Biochemist: Which surface of the target does this binder cover?

Structural biologist: The exposed edge of a β-sheet in a bacterial GIY-YIG domain-containing protein, plus the nearby chain ends. The 94-residue minibinder pairs its fifth strand with that edge and lays its second helix alongside. All structures and binding effects here come from computational prediction, not laboratory measurement.

Biochemist: The target sequence is MFFVYILQSVRRKRFYIGVSANVGKRLQEHNAGYTKSTKPYRPWRLIYSEAHPSKTKASKREWHLKHPAGYLEKRSIIEQYAQ

The binder starts as DNDKDKSKFKIERINNGNTVQVRFRDPKGTPVTIRIVFDPVTQSFILRIIPGIGVYRFTSKKQLIKFIRKIGKQLGLSPKAVKELIKQVKKLPQ

Modelled complex:
Amino acid sequence: MFFVYILQSVRRKRFYIGVSANVGKRLQEHNAGYTKSTKPYRPWRLIYSEAHPSKTKASKREWHLKHPAGYLEKRSIIEQYAQ
Amino acid sequence: DNDKDKSKFKIERINNGNTVQVRFRDPKGTPVTIRIVFDPVTQSFILRIIPGIGVYRFTSKKQLIKFIRKIGKQLGLSPKAVKELIKQVKKLPQ
């Protein structure tokens, strides 16, 4: 079981979308500075995740949300769950 | 001898049975709530862990139950509390 998740930077107006089997562990890795693209915007908090039955399906969903066809849906999710 | 209340938890069904939650304390003594709501519009389950910000959405009761077993253990929810929570989750609509 894999999750598509969205993080919000606590200090900046920044969001990150990723895929993981363990969102809690992945969030800890982001906040420890293990991921170059997210390191400057620490700390991060989890605002949303959704379960998918496979990595392939989760990755396909992640790709959709990161591309123009999915931007309205991504914005809607962020507006609903962002702090 | 041992206090039967050492692994205290409280499970509640609220909102006409649409919501199930467990309140307990983690190993540090911090109050934690796991709340699960069935959303009939999206036909999905929304799990929140409180305190904290974040939502876990599941379209399958089977996936939700698997997650509850994993996250319950990680948060220090007793095996008895996990079993009872799953029993109540099985009664949620889908």

The first round is Y56T. What does binder Tyr56 touch, and what is the expected effect?

Structural biologist: It sits on the pairing strand, against target Phe3, Val23 and Leu46. The mutation is expected to enhance binding, so it enters the parent sequence. Thr56 keeps only Phe3 of those three but hydrogen-bonds to target Ser49, and the backbone pairing shifts from target Leu46 to Ile47. A small, strand-favoring residue may seat the edge better.

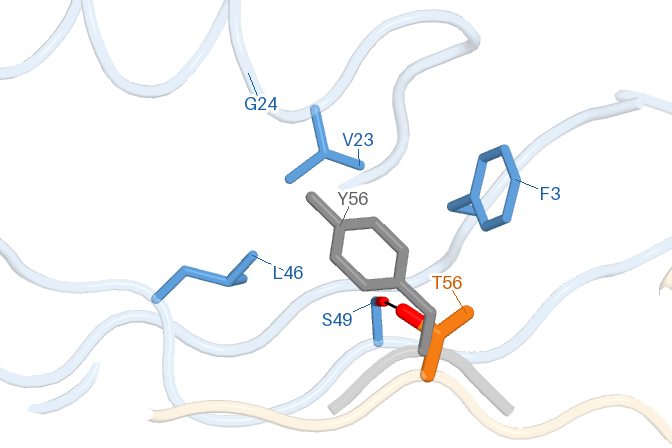
Y56T near target Phe3, Val23, Leu46 and Ser49, with the old side chain gray, the new one orange and target residues blue. These views use one predicted model apiece and draw its polar contacts as dashes; the text follows the consensus of the predictions, so the two can differ.

Biochemist: Binder Lys66, on the helix, grazes target Met1. Does K66A improve affinity?

Structural biologist: No, predicted affinity is about steady, and the parent sequence stays. Ala66 makes no lasting contact, suggesting the lysine contributes little here.

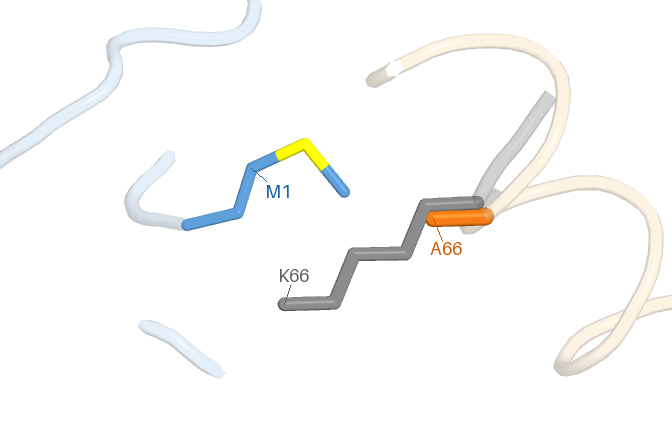
K66A beside target Met1.

Biochemist: Binder loop residue Ile53 rests on target Arg45 and Gln83, and Phe58 on target Phe3 and Ala51. Describe the affinity change from I53L, F58M and K66R.

Structural biologist: Predicted affinity falls sharply. Leu53 keeps both partners and Arg66 reaches target Met1, but Met58 loses Phe3, and binder Thr56 no longer packs against Ser49. The missing aromatic contact is a plausible cause, though not isolated.

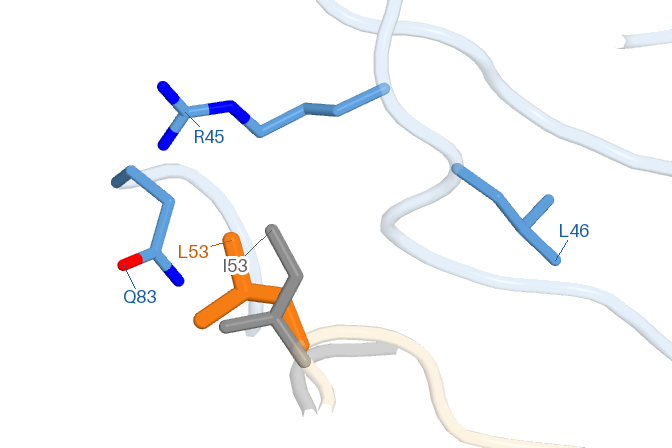
I53L with target Arg45, Leu46 and Gln83.

Biochemist: Binder Arg57 hydrogen-bonds to target Tyr48, lies against Glu50 and pairs its backbone with Ser49 and Ala51. What do I53R, R57P and K66M do to the interaction?

Structural biologist: They loosen it greatly in the prediction, leaving no reliable docked arrangement. Proline lacks the amide hydrogen that strand pairing needs, which could explain it, although the other mutations may contribute.

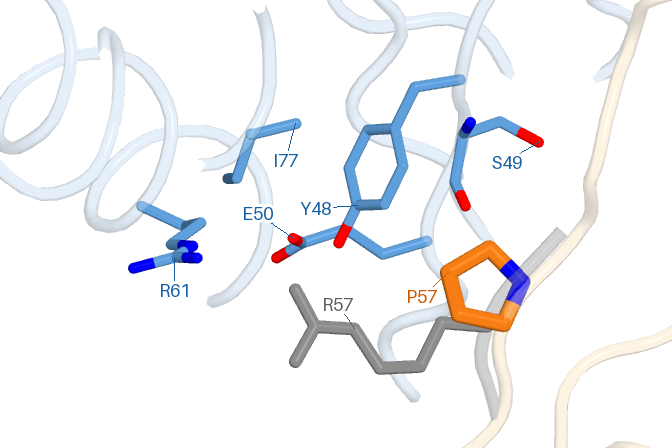
R57P overlaid on the parent pose, near target Tyr48, Ser49 and Glu50.

Biochemist: Binder Thr56 and Phe58 share target Phe3. Do T56V, F58Y and K66R make the binder stickier?

Structural biologist: No, it is predicted to be far less sticky, with no trustworthy complex. Valine removes the hydroxyl that bonds to target Ser49, while tyrosine adds one at a nonpolar contact. Either might matter.

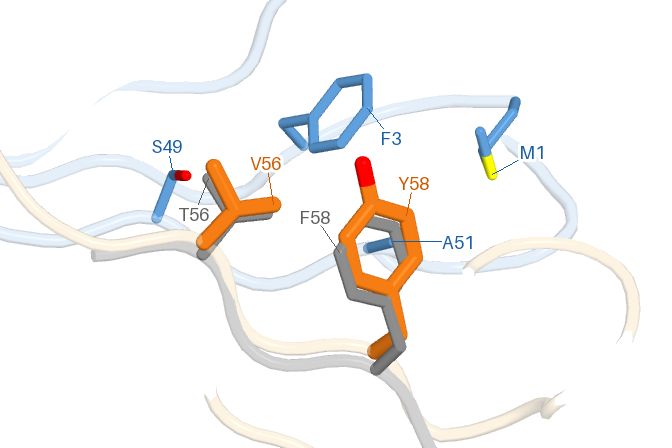
T56V and F58Y with target Met1, Phe3, Ser49 and Ala51.

Biochemist: Binder Val55 pairs with target Ile47 and Ser49 and nestles against Tyr48 and Tyr81. What should V55A do?

Structural biologist: It is expected to diminish binding. Ala55 keeps the pairing and Tyr81 but loses Tyr48, and binder Ile53 trades target Arg45 and Gln83 for Leu46. A methyl group is probably too small to meet both rings.

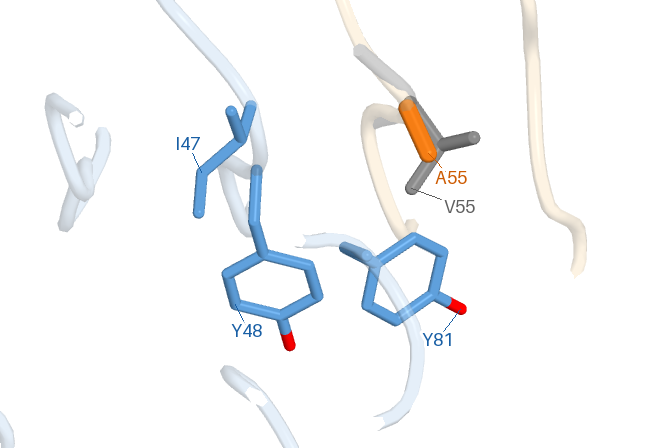
V55A with target Ile47, Tyr48 and Tyr81.

Biochemist: Binder Gly54, just before the strand, skims target Leu46, Ile47 and Tyr48. Do G54L, T56L and R57Q improve affinity?

Structural biologist: No, predicted affinity drops steeply, and the binder's placement becomes uncertain. Leucine might crowd the glycine's spot, and position 56 loses its hydroxyl, but the effects cannot be separated.

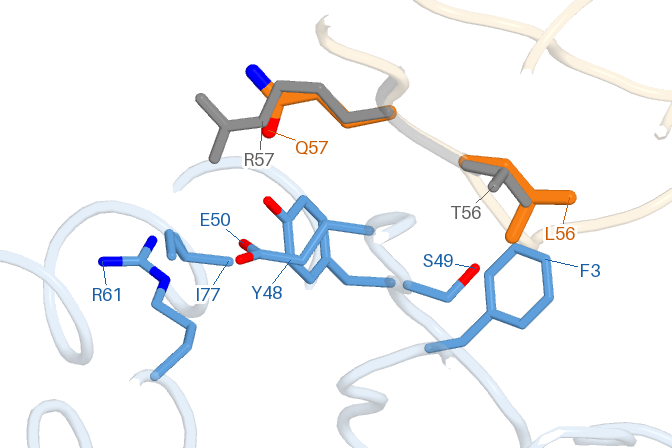
R57Q and T56L overlaid on the parent pose, near target Phe3, Tyr48, Ser49 and Glu50.

Biochemist: How does affinity change with F58Q alone, replacing the binder ring that meets target Phe3 and Ala51?

Structural biologist: Predicted affinity plunges, and no dependable pose emerges. This time the responsible position is clear. A polar amide presumably cannot replace a phenyl ring on that hydrophobic patch.

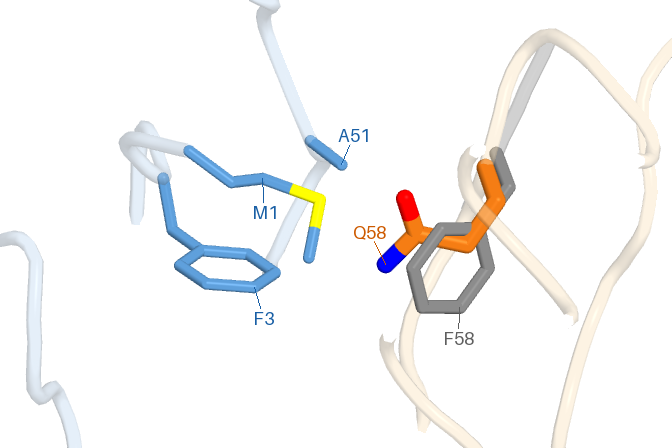
F58Q overlaid on the parent pose, near target Met1, Phe3 and Ala51.

Biochemist: What do T56D, R57D and K66L do, altering the binder residues beside target Ser49, Glu50 and Met1?

Structural biologist: The modelled interaction loosens drastically, with no convincing complex. Aspartate is a poor strand former, and at 57 it would put a negative charge by target Glu50. Both are possible reasons.

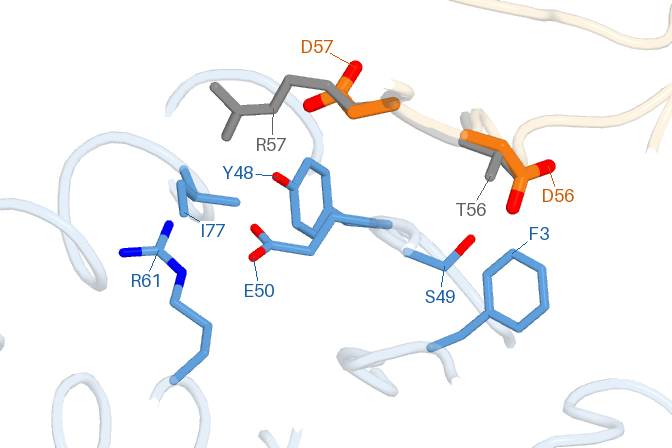
R57D and T56D overlaid on the parent pose, near target Phe3, Tyr48, Ser49 and Glu50.

Biochemist: Binder Phe67, on the helix, leans on target Phe3. Is the binder stickier with I53E, R57Q and F67Y?

Structural biologist: No, less sticky by prediction. Yet Glu53 forms a salt bridge with target Arg45, Gln57 keeps the arginine's contacts, and Tyr67 adds target Met1. The Gln83 contact and Thr56's packing on Ser49 disappear, but the contacts don't clearly explain the result.

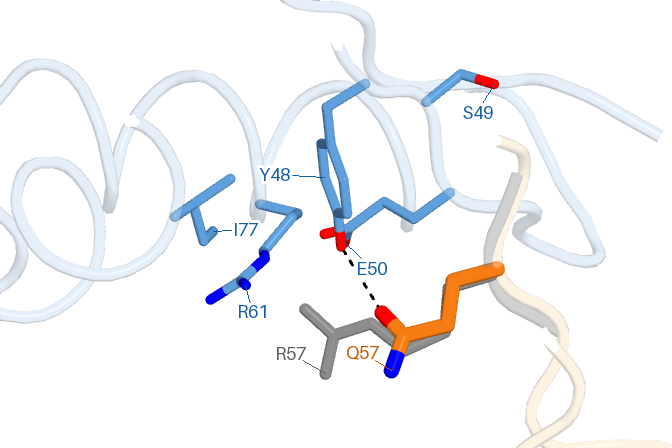
R57Q with target Tyr48, Ser49 and Glu50.

Biochemist: What is the expected effect of V55Y, at the binder valine against target Tyr48 and Tyr81?

Structural biologist: Binding should diminish greatly, and the binder has no credible placement. A third ring probably won't fit while the backbones stay paired.

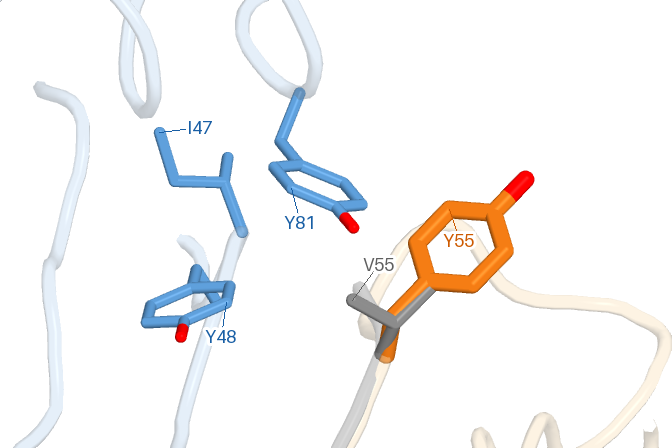
V55Y with target Ile47, Tyr48 and Tyr81.

Biochemist: Binder Lys70, on the helix, only brushes target Ala21. Do I53L, V55R and K70N improve affinity?

Structural biologist: No, computed affinity drops a long way. Arg55 keeps target Tyr81 but loses Tyr48 and the Ile47 pairing, Leu53 loses Gln83, and Asn70 has no steady partner. Binder Arg57 gains a hydrogen bond to target Tyr81 and Phe58 reaches Met1, apparently without compensating. I suspect the long, charged residue at 55.

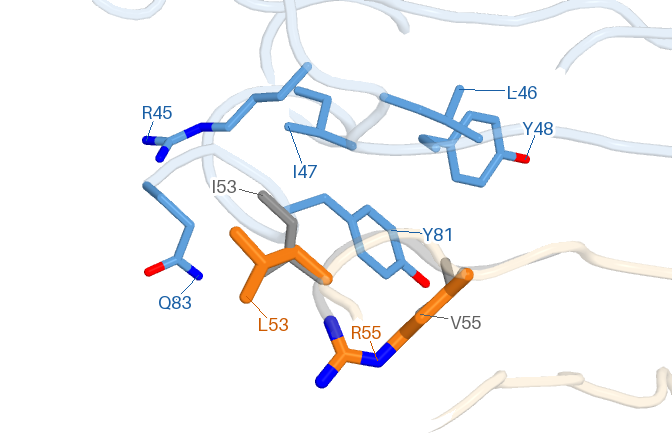
V55R and I53L with target Arg45, Ile47, Tyr48, Tyr81 and Gln83.

Biochemist: Binder Gln63, also on the helix, contacts target Met1. Describe the change from G54E, Q63E and K66I.

Structural biologist: Predicted affinity falls heavily, leaving the docking unresolved. Replacing Gly54 may again be the trouble, or the charge beside methionine. Neither is tested alone.

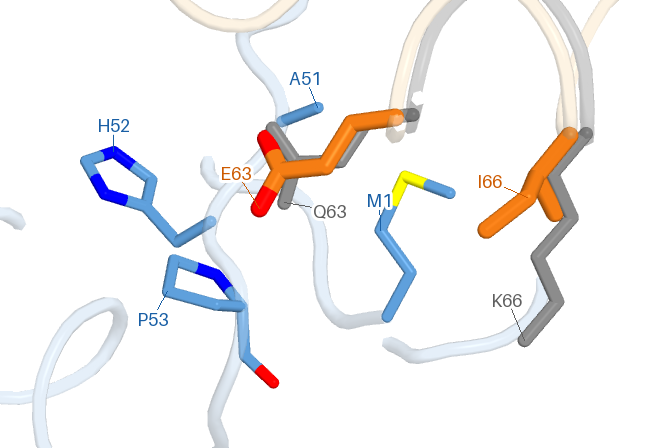
Q63E and K66I with target Met1, Ala51, His52 and Pro53.

Biochemist: What about I53V, R57K and F58Y, at the binder residues facing target Arg45, Glu50 and Phe3?

Structural biologist: They loosen the predicted interaction severely, and no reliable pose remains, although each is chemically conservative. F58Y appears in both this round and an earlier large loss, making its hydroxyl a suspect.

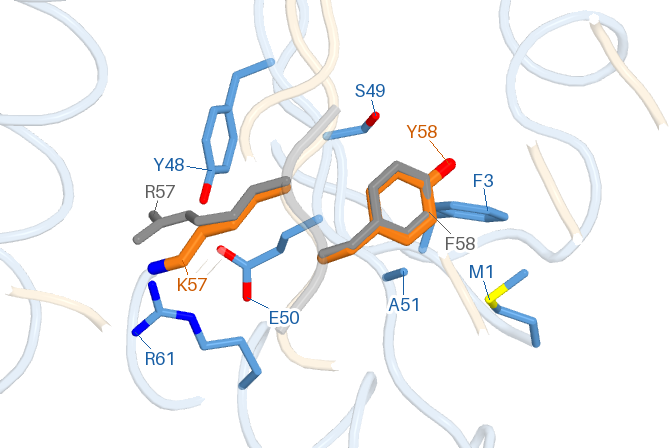
R57K and F58Y with target Phe3, Tyr48, Glu50 and Ala51.

Biochemist: Binder Thr30, on the third strand, has no steady target contact, while Arg57 meets target Tyr48 and Glu50, and Gln63 meets Met1. Do T30R, R57K and Q63L make it stickier?

Structural biologist: Yes, it is predicted to be stickier, and all three join the parent sequence. Leu63 spreads across target Met1, His52 and Pro53, and binder Phe67 gains Met1. Lys57 keeps the pairing and Glu50, and packs against Tyr48 instead of hydrogen-bonding. Arg30 finds no partner. Leucine's broader nonpolar contact is a likely reason, but no mutation earns sole credit.

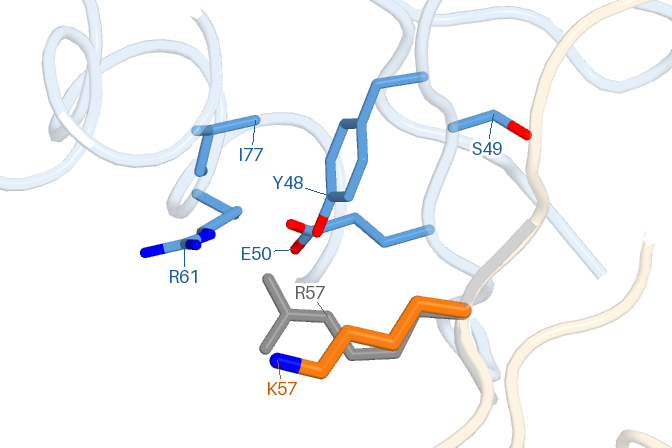
R57K with target Tyr48, Ser49 and Glu50.

Biochemist: Binder Ile53 now just grazes target Leu46, loop residue Thr59 has no steady partner, and Phe67 covers target Met1 and Phe3. What should I53P, T59S and F67E do?

Structural biologist: They are expected to diminish binding. The contacts hardly change, so they don't explain it. Glu67 still meets both target residues, but a carboxylate may suit them poorly.

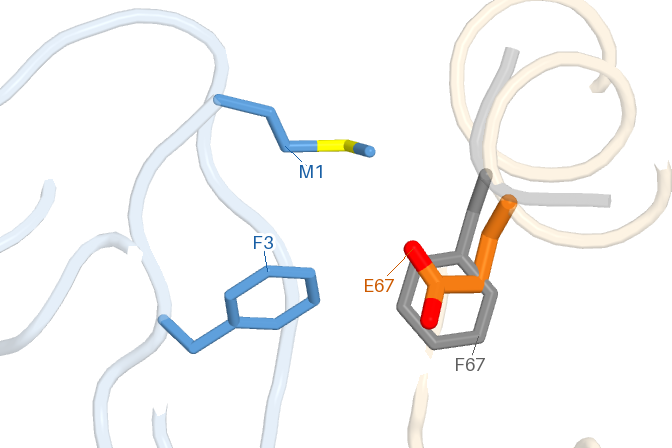
F67E with target Met1 and Phe3.

Biochemist: Binder Val55 still sits against target Tyr48 and Tyr81. Does V55T improve affinity?

Structural biologist: No, predicted affinity drops markedly. Thr55 keeps Tyr81 and the Ser49 pairing, but loses Tyr48 and a second hydrogen bond to Ser49. Threonine has nearly valine's shape, so its polarity is the probable problem.

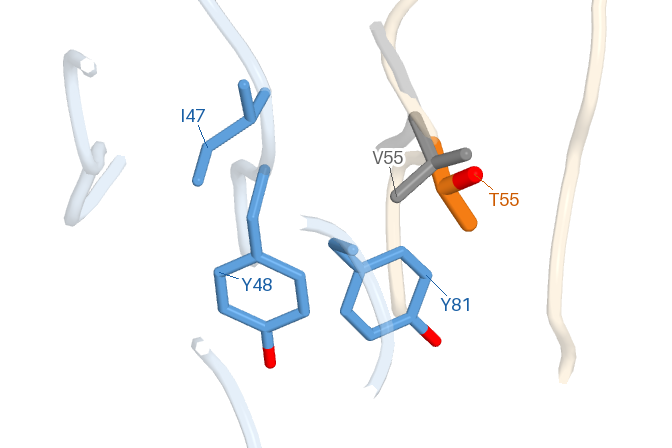
V55T with target Ile47, Tyr48 and Tyr81.

Biochemist: Which design is best overall?

Structural biologist: The one carrying T30R, Y56T, R57K and Q63L. It has a confidently modelled interface and is predicted to bind far better than the start. Its sequence is DNDKDKSKFKIERINNGNTVQVRFRDPKGRPVTIRIVFDPVTQSFILRIIPGIGVTKFTSKKLLIKFIRKIGKQLGLSPKAVKELIKQVKKLPQ

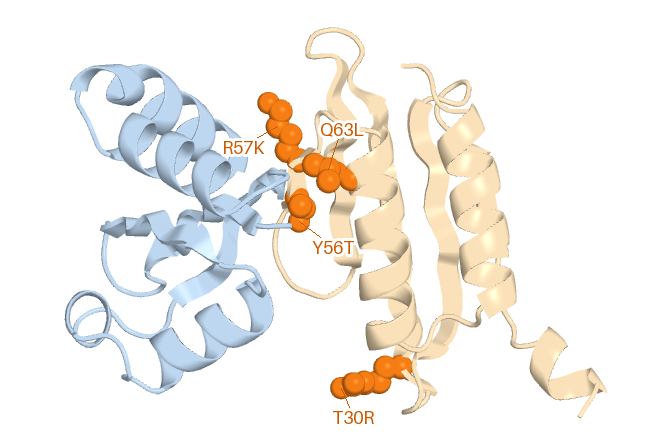
The final complex, with the target pale blue, the binder pale orange and side chains that differ from the start as orange spheres.

Biochemist: So what does this target want from a binder?

Structural biologist: The predictions favor a strand paired with target Ser49 and Ala51, entered through binder Gly54 beside target Leu46. On that strand they favor compact, nonpolar valine at 55 against target Tyr48 and Tyr81, threonine at 56 bonding to Ser49, lysine or arginine at 57 beside Glu50, and phenylalanine at 58 on Phe3 and Ala51. On the helix, they favor hydrophobic Leu63 and Phe67 around target Met1, while binder position 66 tolerates alanine.

They disfavor smaller, larger or more polar residues at 55, and glutamine at 58. From combined mutations, and so less certainly, they also argue against replacing Gly54, proline or aspartate in the strand, methionine or tyrosine at 58, and negative charges at 63 or 67.